The target is a DUF1833 domain-containing protein from Enterobacterales.

Target sequence: MAATITPLMDGLFTSLRSFLIAHVTVTSCRQAQQNKTAMPTGDFIVMTPLGVDGLSTNAVSYQFDPDSDTNTETHNRTTVWRCQIDFYGESAQEFANIIAMICRSDYSCEWFRRYKAETGNPLITPLFCTDPKQTAMINGEDQWENRWTCDLHAQIPASVVVPQQFMTYASVRADSVDAKFPPENV

Starting minibinder sequence: SHELERRIEARILRWMERNPDRPSEGALEFIREVLREFGLPESQYSAVKRIFNKVLQRFFMRFISQ

The predicted pose of the binder on its target:
Amino acid sequence: MAATITPLMDGLFTSLRSFLIAHVTVTSCRQAQQNKTAMPTGDFIVMTPLGVDGLSTNAVSYQFDPDSDTNTETHNRTTVWRCQIDFYGESAQEFANIIAMICRSDYSCEWFRRYKAETGNPLITPLFCTDPKQTAMINGEDQWENRWTCDLHAQIPASVVVPQQFMTYASVRADSVDAKFPPENV
Amino acid sequence: SHELERRIEARILRWMERNPDRPSEGALEFIREVLREFGLPESQYSAVKRIFNKVLQRFFMRFISQ
């Protein structure tokens, strides 16, 4: 049984994509990337992950499920996820300004809380977006593309669940001897 | 005209209020509906989209100052 990490990067992009398409009128919102695909037309968004930084020391909790004879160790950490958001098209500046504006307010934090409650997708808590900047881009026709960029900085709760093995008869004895653990409930 | 634009803005705002958590979801299809309802040609799509985006920005201003 392998260690698991949450949230997965794809889940973060799913949550962010849903937020962006709910608040600006774009034809597509995709991750920067890899598969060679045709350029979208009209107004569109490209998301590029910039990384994850830690904000706090890890918190560790332990869970034992006697029915499955598994013990897990959960390492929790508050982190900051950084994601570049590129807006293309005629409305790019307007959309970047809208997103940067709402990401600095409690509205976006409440939106993502409701979104997680509705969908189960990962929680993103916006801290801020950088001020939108125009970043001129020359396409393959030597023509300037209208692109506006802002970087989202958002708090996410990251955790890693590491499975541990108990020997069945030893695990019963260990639990009864060390009852001081403040076990975390689900 | 001013009056037509105001009527279009009012129609857009009512549509956004049906699902205020996702005011842009389905917007591109809705803009085509606005064209039909107001008897506007397809050449006016971009103009109605600009009106939509203006209403959208004002829609969010109502939440930011809380």
């Amino acid at each position: 049984m392998a260690a698991t990490i949450t949230p997965l990067m794809d889940g973060l992009f799913t949550s962010l994509r849903s937020f962006l398409i709910a608040h600006v009128t774009v034809t597509s919102c995709r991750q920067a990337q890899q598969n060679k695909t045709a350029m979208p037309t009209g107004d569109f968004i490209v998301m590029t992950p910039l990384g994850v930084d830690g904000l706090s020391t890890n918190a560790v909790s332990y869970q034992f499920d006697p029915d499955s004879d598994t013990n897990t160790e959960t390492h929790n950490r508050t982190t900051v996820w950084r994601c570049q958001i590129d807006f293309y098209g005629e409305s790019a500046q307007e959309f970047a300004n809208i997103i940067a504006m709402i990401c600095r307010s409690d509205y976006s934090c409440e939106w993502f809380r409701r979104y997680k409650a509705e969908t189960g997708n990962p929680l993103i808590t916006p801290l801020f977006c950088t001020d939108p900047k125009q970043t001129a881009m020359i396409n393959g026709e030597d023509q300037w593309e209208n692109r506006w960029t802002c970087d989202l900085h958002a708090q996410i709760p990251a955790s890693v669940v590491v499975p541990q093995q108990f020997m069945t008869y030893a695990s019963v004895r260990a639990d009864s001897v060390d009852a001081k653990f403040p076990p975390e409930n689900v | 005209s001013h009056e037509l634009e105001r009527r279009i803005e009012a129609r857009i705002l009512r549509w956004m209020e049906r699902n205020p958590d996702r005011p842009s979801e389905g917007a591109l299809e809705f803009i085509r509906e606005v064209l039909r309802e107001f008897g506007l040609p397809e050449s006016q799509y971009s103009a109605v989209k600009r009106i939509f985006n203006k209403v959208l920005q004002r829609f969010f201003m109502r939440f930011i100052s809380q």

All structures and binding outcomes here are computed predictions, not measurements.

The first mutant is S24A. Binder loop residue S24 rests against target A22, H23 and V24, hydrogen bonding to their backbones. Computed against the starting sequence, S24A is strongly positive for binding. Alanine keeps the backbone-to-backbone bond with A22 and the packing on H23 and V24 but gives up the other hydrogen bonds, and binder F60 loses contact with target Y107. The serine hydroxyl may cost more to bury than its bonds repay. This mutant becomes the parent sequence.

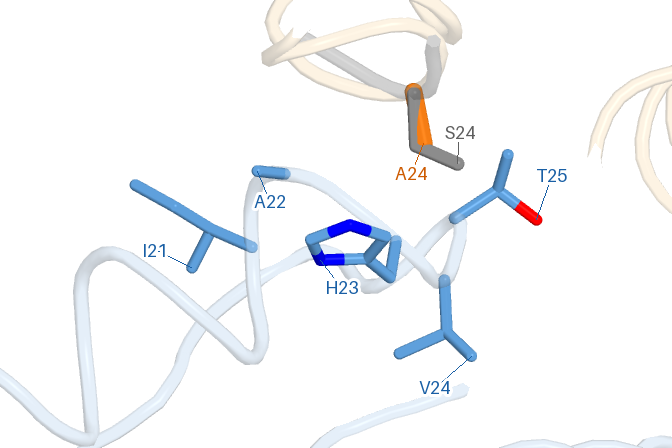
S24A beside target A22, H23 and V24, with the old side chain gray, the new one orange and target residues blue. These views use one predicted model apiece and draw its polar contacts as dashes; some don't hold up in repeat predictions, and the text doesn't count them.

N53P changes a residue in binder helix 3 that hydrogen bonds to target T25 and lies against F95. If N53P is applied, binding is predicted to go up. Proline meets target E94 and F95, while binder P23, A24 and R50 gain contacts with target H23, T25 and E90, respectively. Proline usually strains a helix, but here its compact nonpolar ring may let the binder settle closer. N53P joins the parent sequence.

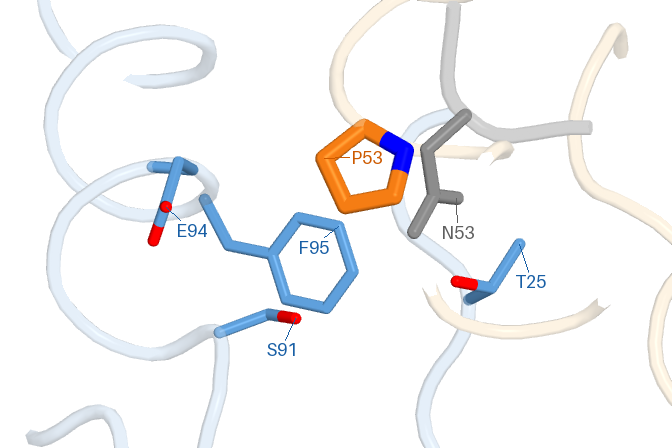
N53P with target T25, E94 and F95.

R22H alters a binder loop arginine that leans on target A22. Placed in the parent sequence, it leaves predicted binding about where it was. Histidine also reaches A22, suggesting that this contact does not require arginine. The change is not kept.

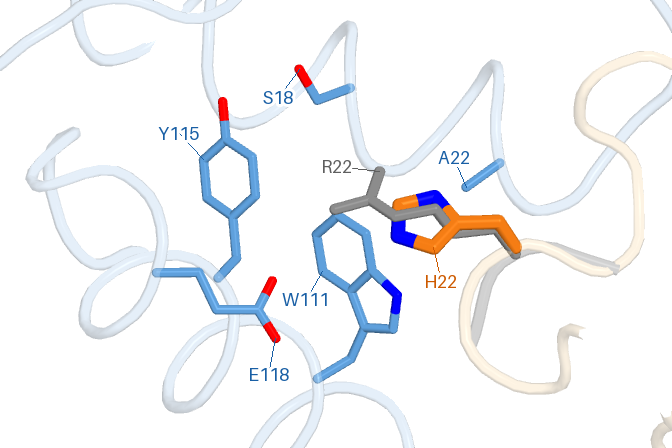
R22H near target A22, W111 and E118.

L56Y replaces a leucine in binder helix 3 that only grazes target H23, V24, T25, F95 and I98. Computed against the parent sequence, it is strongly negative for binding. No reliable bound arrangement emerges, so its contacts are unknown. Leucine may occupy a space too tight for a rigid ring with a hydroxyl. L56 stays.

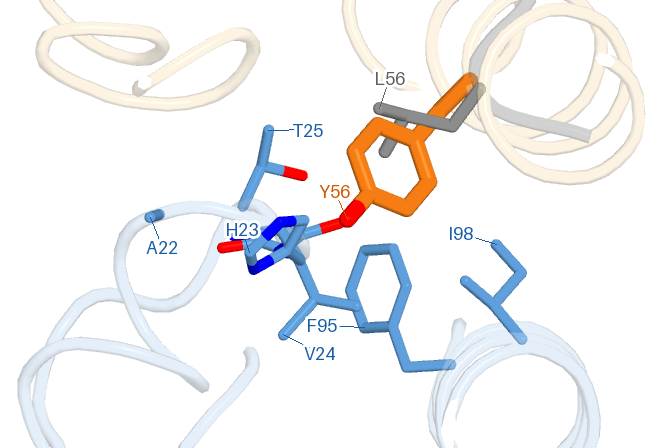
L56Y laid onto the parent's pose, among target H23, T25, F95 and I98.

A24S puts serine back where binder A24 touches target H23, V24 and T25 and shares a backbone bond with A22. If it is applied, binding is expected to go down. Serine restores the hydrogen bonds to H23 and V24 and adds one to T25. Binder A27 and F52 lose their packing on T25, although L28 gains it. The extra polar bonds apparently do not compensate for burying the hydroxyl and disturbing its neighbors. The parent sequence keeps alanine.

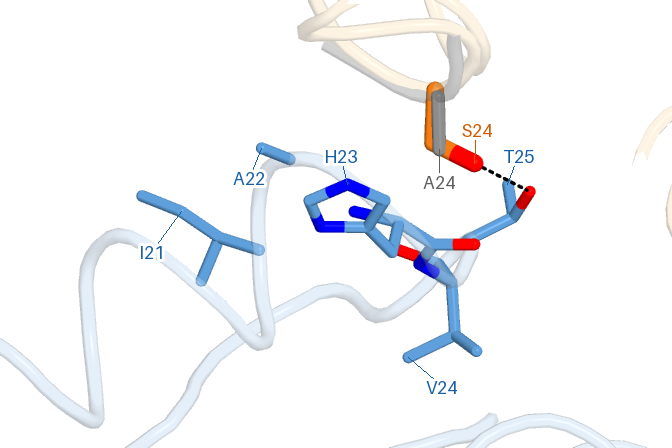
A24S alongside target A22 through T25.

E25Y changes a binder loop glutamate that just brushes target I21 and A22. In the parent sequence, it shifts predicted binding very unfavorably. The mutant cannot be placed on the target with confidence. Glutamate's faint contacts do not explain this, though the loop may need a flexible, water-friendly residue here. The change is dropped.

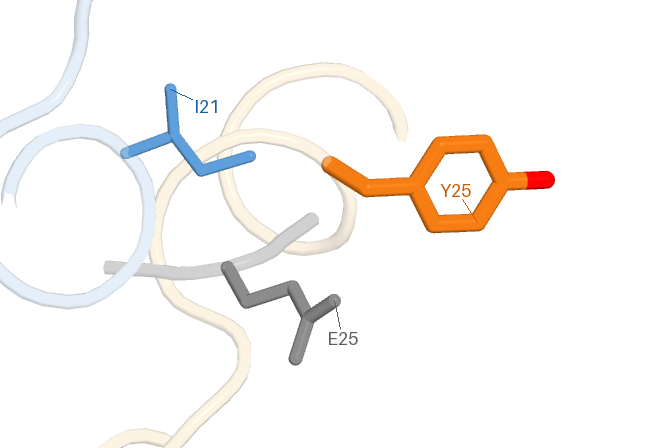
E25Y overlaid on the parent's pose, next to target I21.

F63R sits near the end of binder helix 3, where phenylalanine lies against target Y107. Computed against the parent sequence, it is positive for binding. Arginine only skims Y107, and neighboring binder I64 gains contact with target S105. A charged side chain may suit this probably exposed edge and let the helix end reseat. F63R is carried forward.

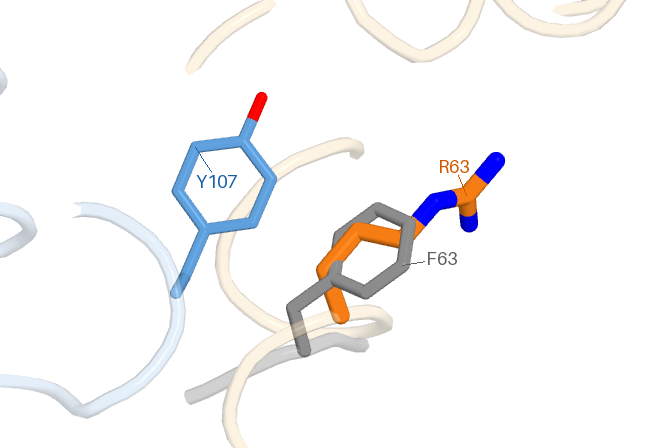
F63R beside target Y107.

F52D replaces a phenylalanine in binder helix 3 that presses against target T25. If this change is made, modeled binding falls sharply. There is no dependable complex from which to read new contacts. Aspartate probably removes needed nonpolar bulk, and it may also be repelled by nearby target D43. F52 is retained.

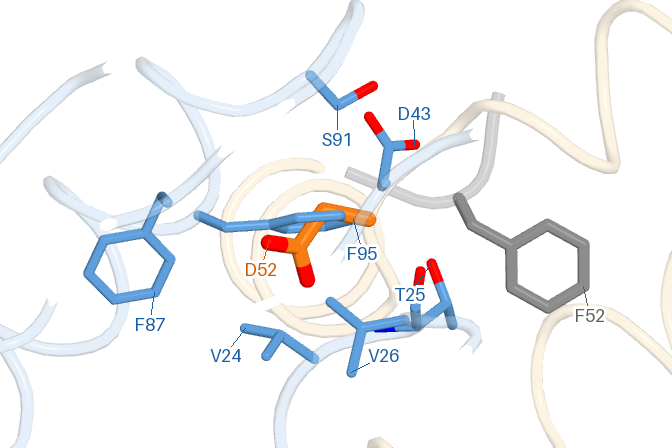
F52D laid onto the parent's pose, with target T25, D43, F87 and F95.

P23L changes the binder loop proline that rests on target H23. Placed in the parent sequence, it moves predicted binding far in the unfavorable direction. The binder's position becomes uncertain. Proline restricts the backbone, so it may hold the loop in the shape that presents binder A24 to the target. P23 stays.

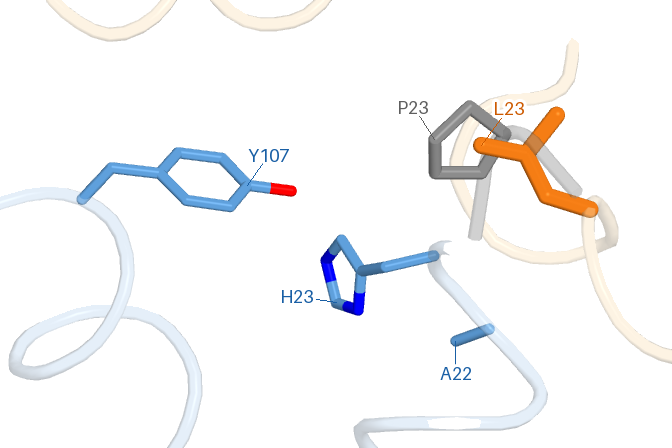
P23L superimposed on the parent's pose, near target A22, H23 and Y107.

L56F returns to the binder leucine in light contact with target H23, V24, T25, F95 and I98. Compared with the parent sequence, it is computed to be strongly negative for binding. Phenylalanine grazes only H23 and I98, and binder A24 and F52 both lose their packing on target T25. Even without a hydroxyl, a ring seems to wedge the surfaces apart. The change is set aside.

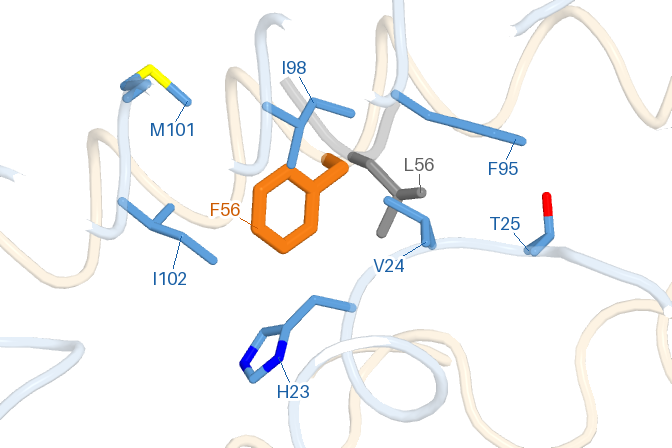
L56F among target H23, T25, F95 and I98.

Q57V changes a glutamine in binder helix 3 that lies against target I98. If it is applied, binding is predicted to stay roughly flat. Valine keeps that contact, and binder L56 now meets I98 more fully, with no evident benefit. Either side chain seems able to cover this patch. The parent sequence keeps Q57.

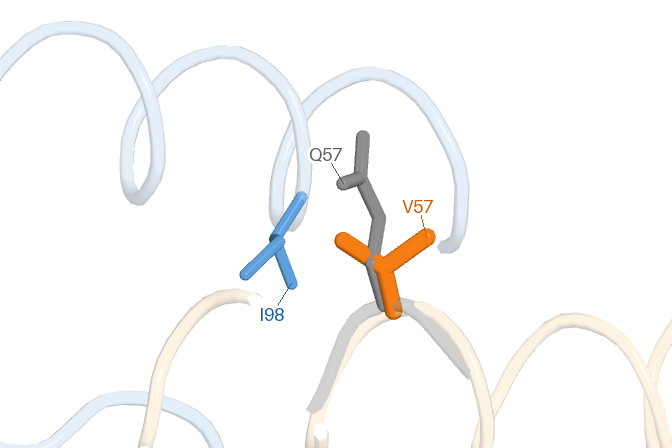
Q57V next to target I98.

P23F puts an aromatic ring in place of the binder proline that touches target H23. In the parent sequence, it causes a large unfavorable shift in predicted binding. No trustworthy binding mode is found. As with leucine, the likely causes are lost loop rigidity, added bulk or both. The change is discarded.

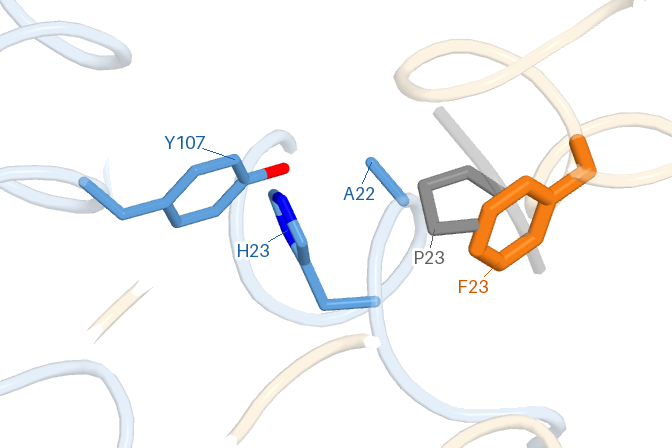
P23F laid onto the parent's pose, beside target A22, H23 and Y107.

L56H introduces histidine where binder L56 skims target H23, V24, T25, F95 and I98. Computed against the parent sequence, it is strongly negative for binding. The mutant has no well-defined position on the target. A flat ring again appears to fit poorly, and its polarity may add to the cost. Leucine remains.

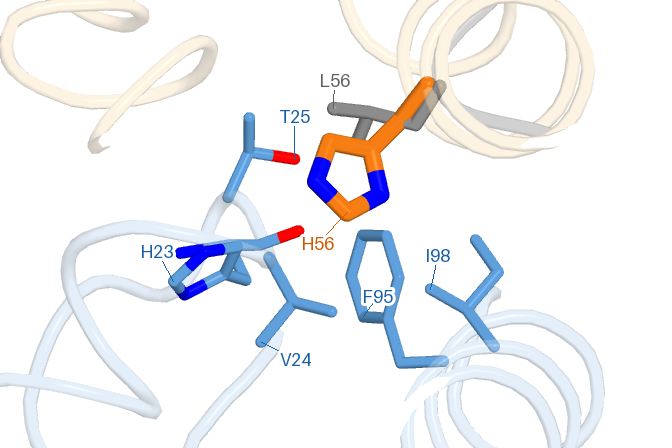
L56H overlaid on the parent's pose, among target H23, T25, F95 and I98.

R32K changes an arginine in binder helix 2 that makes no consistent contact with the target. If it is applied, binding is expected to stay about level. Lysine forms no lasting contact either, and a like-charged swap away from the interface probably matters little. R32 is kept.

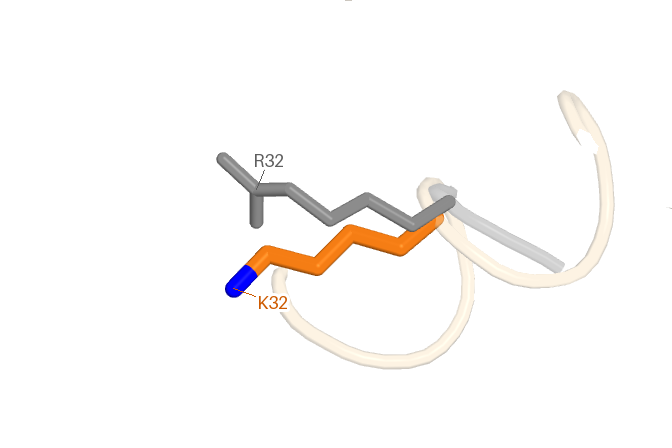
R32K, with no target residue near enough to be drawn.

A24L enlarges the binder alanine that lies against target H23, V24 and T25 and bonds to the backbone of A22. Placed in the parent sequence, it shifts modeled binding very unfavorably. Leucine keeps all these contacts, and binder L56 gains packing on target I98, so the contacts do not explain the drop. Crowding is one possibility. The change is not adopted.

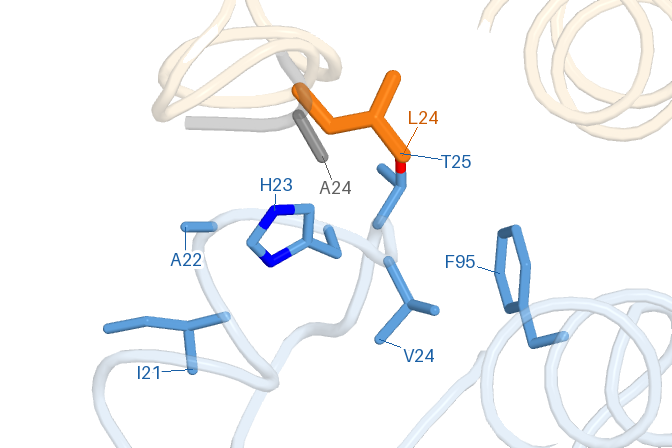
A24L with target A22 through T25 and F95.

The best design combines S24A, N53P and F63R. It is predicted to bind far better than the starting sequence, with a confidently modeled interface.

Final sequence: SHELERRIEARILRWMERNPDRPAEGALEFIREVLREFGLPESQYSAVKRIFPKVLQRFFMRRISQ

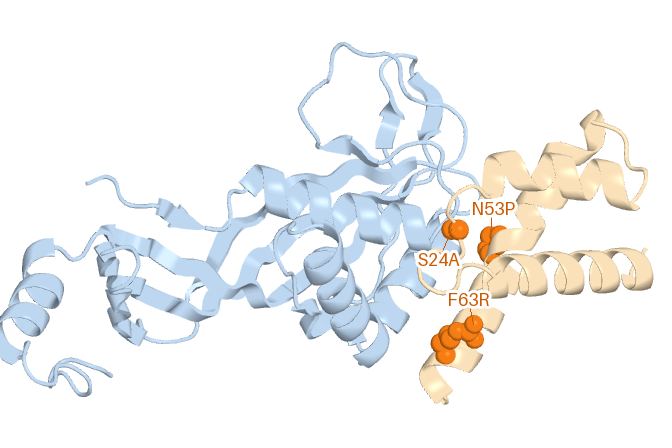
The final complex, with the target pale blue, the binder pale orange and the side chains changed by S24A, N53P and F63R as orange spheres.

For this target, the predictions favor a binder loop fitted closely along target A22 through T25, beside a helix covering target F95, I98, M101 and I102. In the binder loop, they favor proline at 23, glutamate over tyrosine at 25, and a small nonpolar side chain at 24, where alanine beats both serine and leucine. In helix 3, they favor phenylalanine over aspartate at 52, proline over asparagine at 53, leucine at 56 and arginine over phenylalanine at 63. Binder positions 22, 32 and 57 tolerate the one change tried at each.

Binder F60 and I64 extend the nonpolar contact, while binder D21, R22, K49 and R50 form modeled salt bridges with target R114, E118, D43 and E90, respectively, though no mutant shows these to be required. The predictions argue against rings at binder position 56, extra bulk at 23 through 25, a hydroxyl at 24 and a negative charge at 52. They also caution against treating lightly contacting residues, such as binder E25 and L56, as free to change.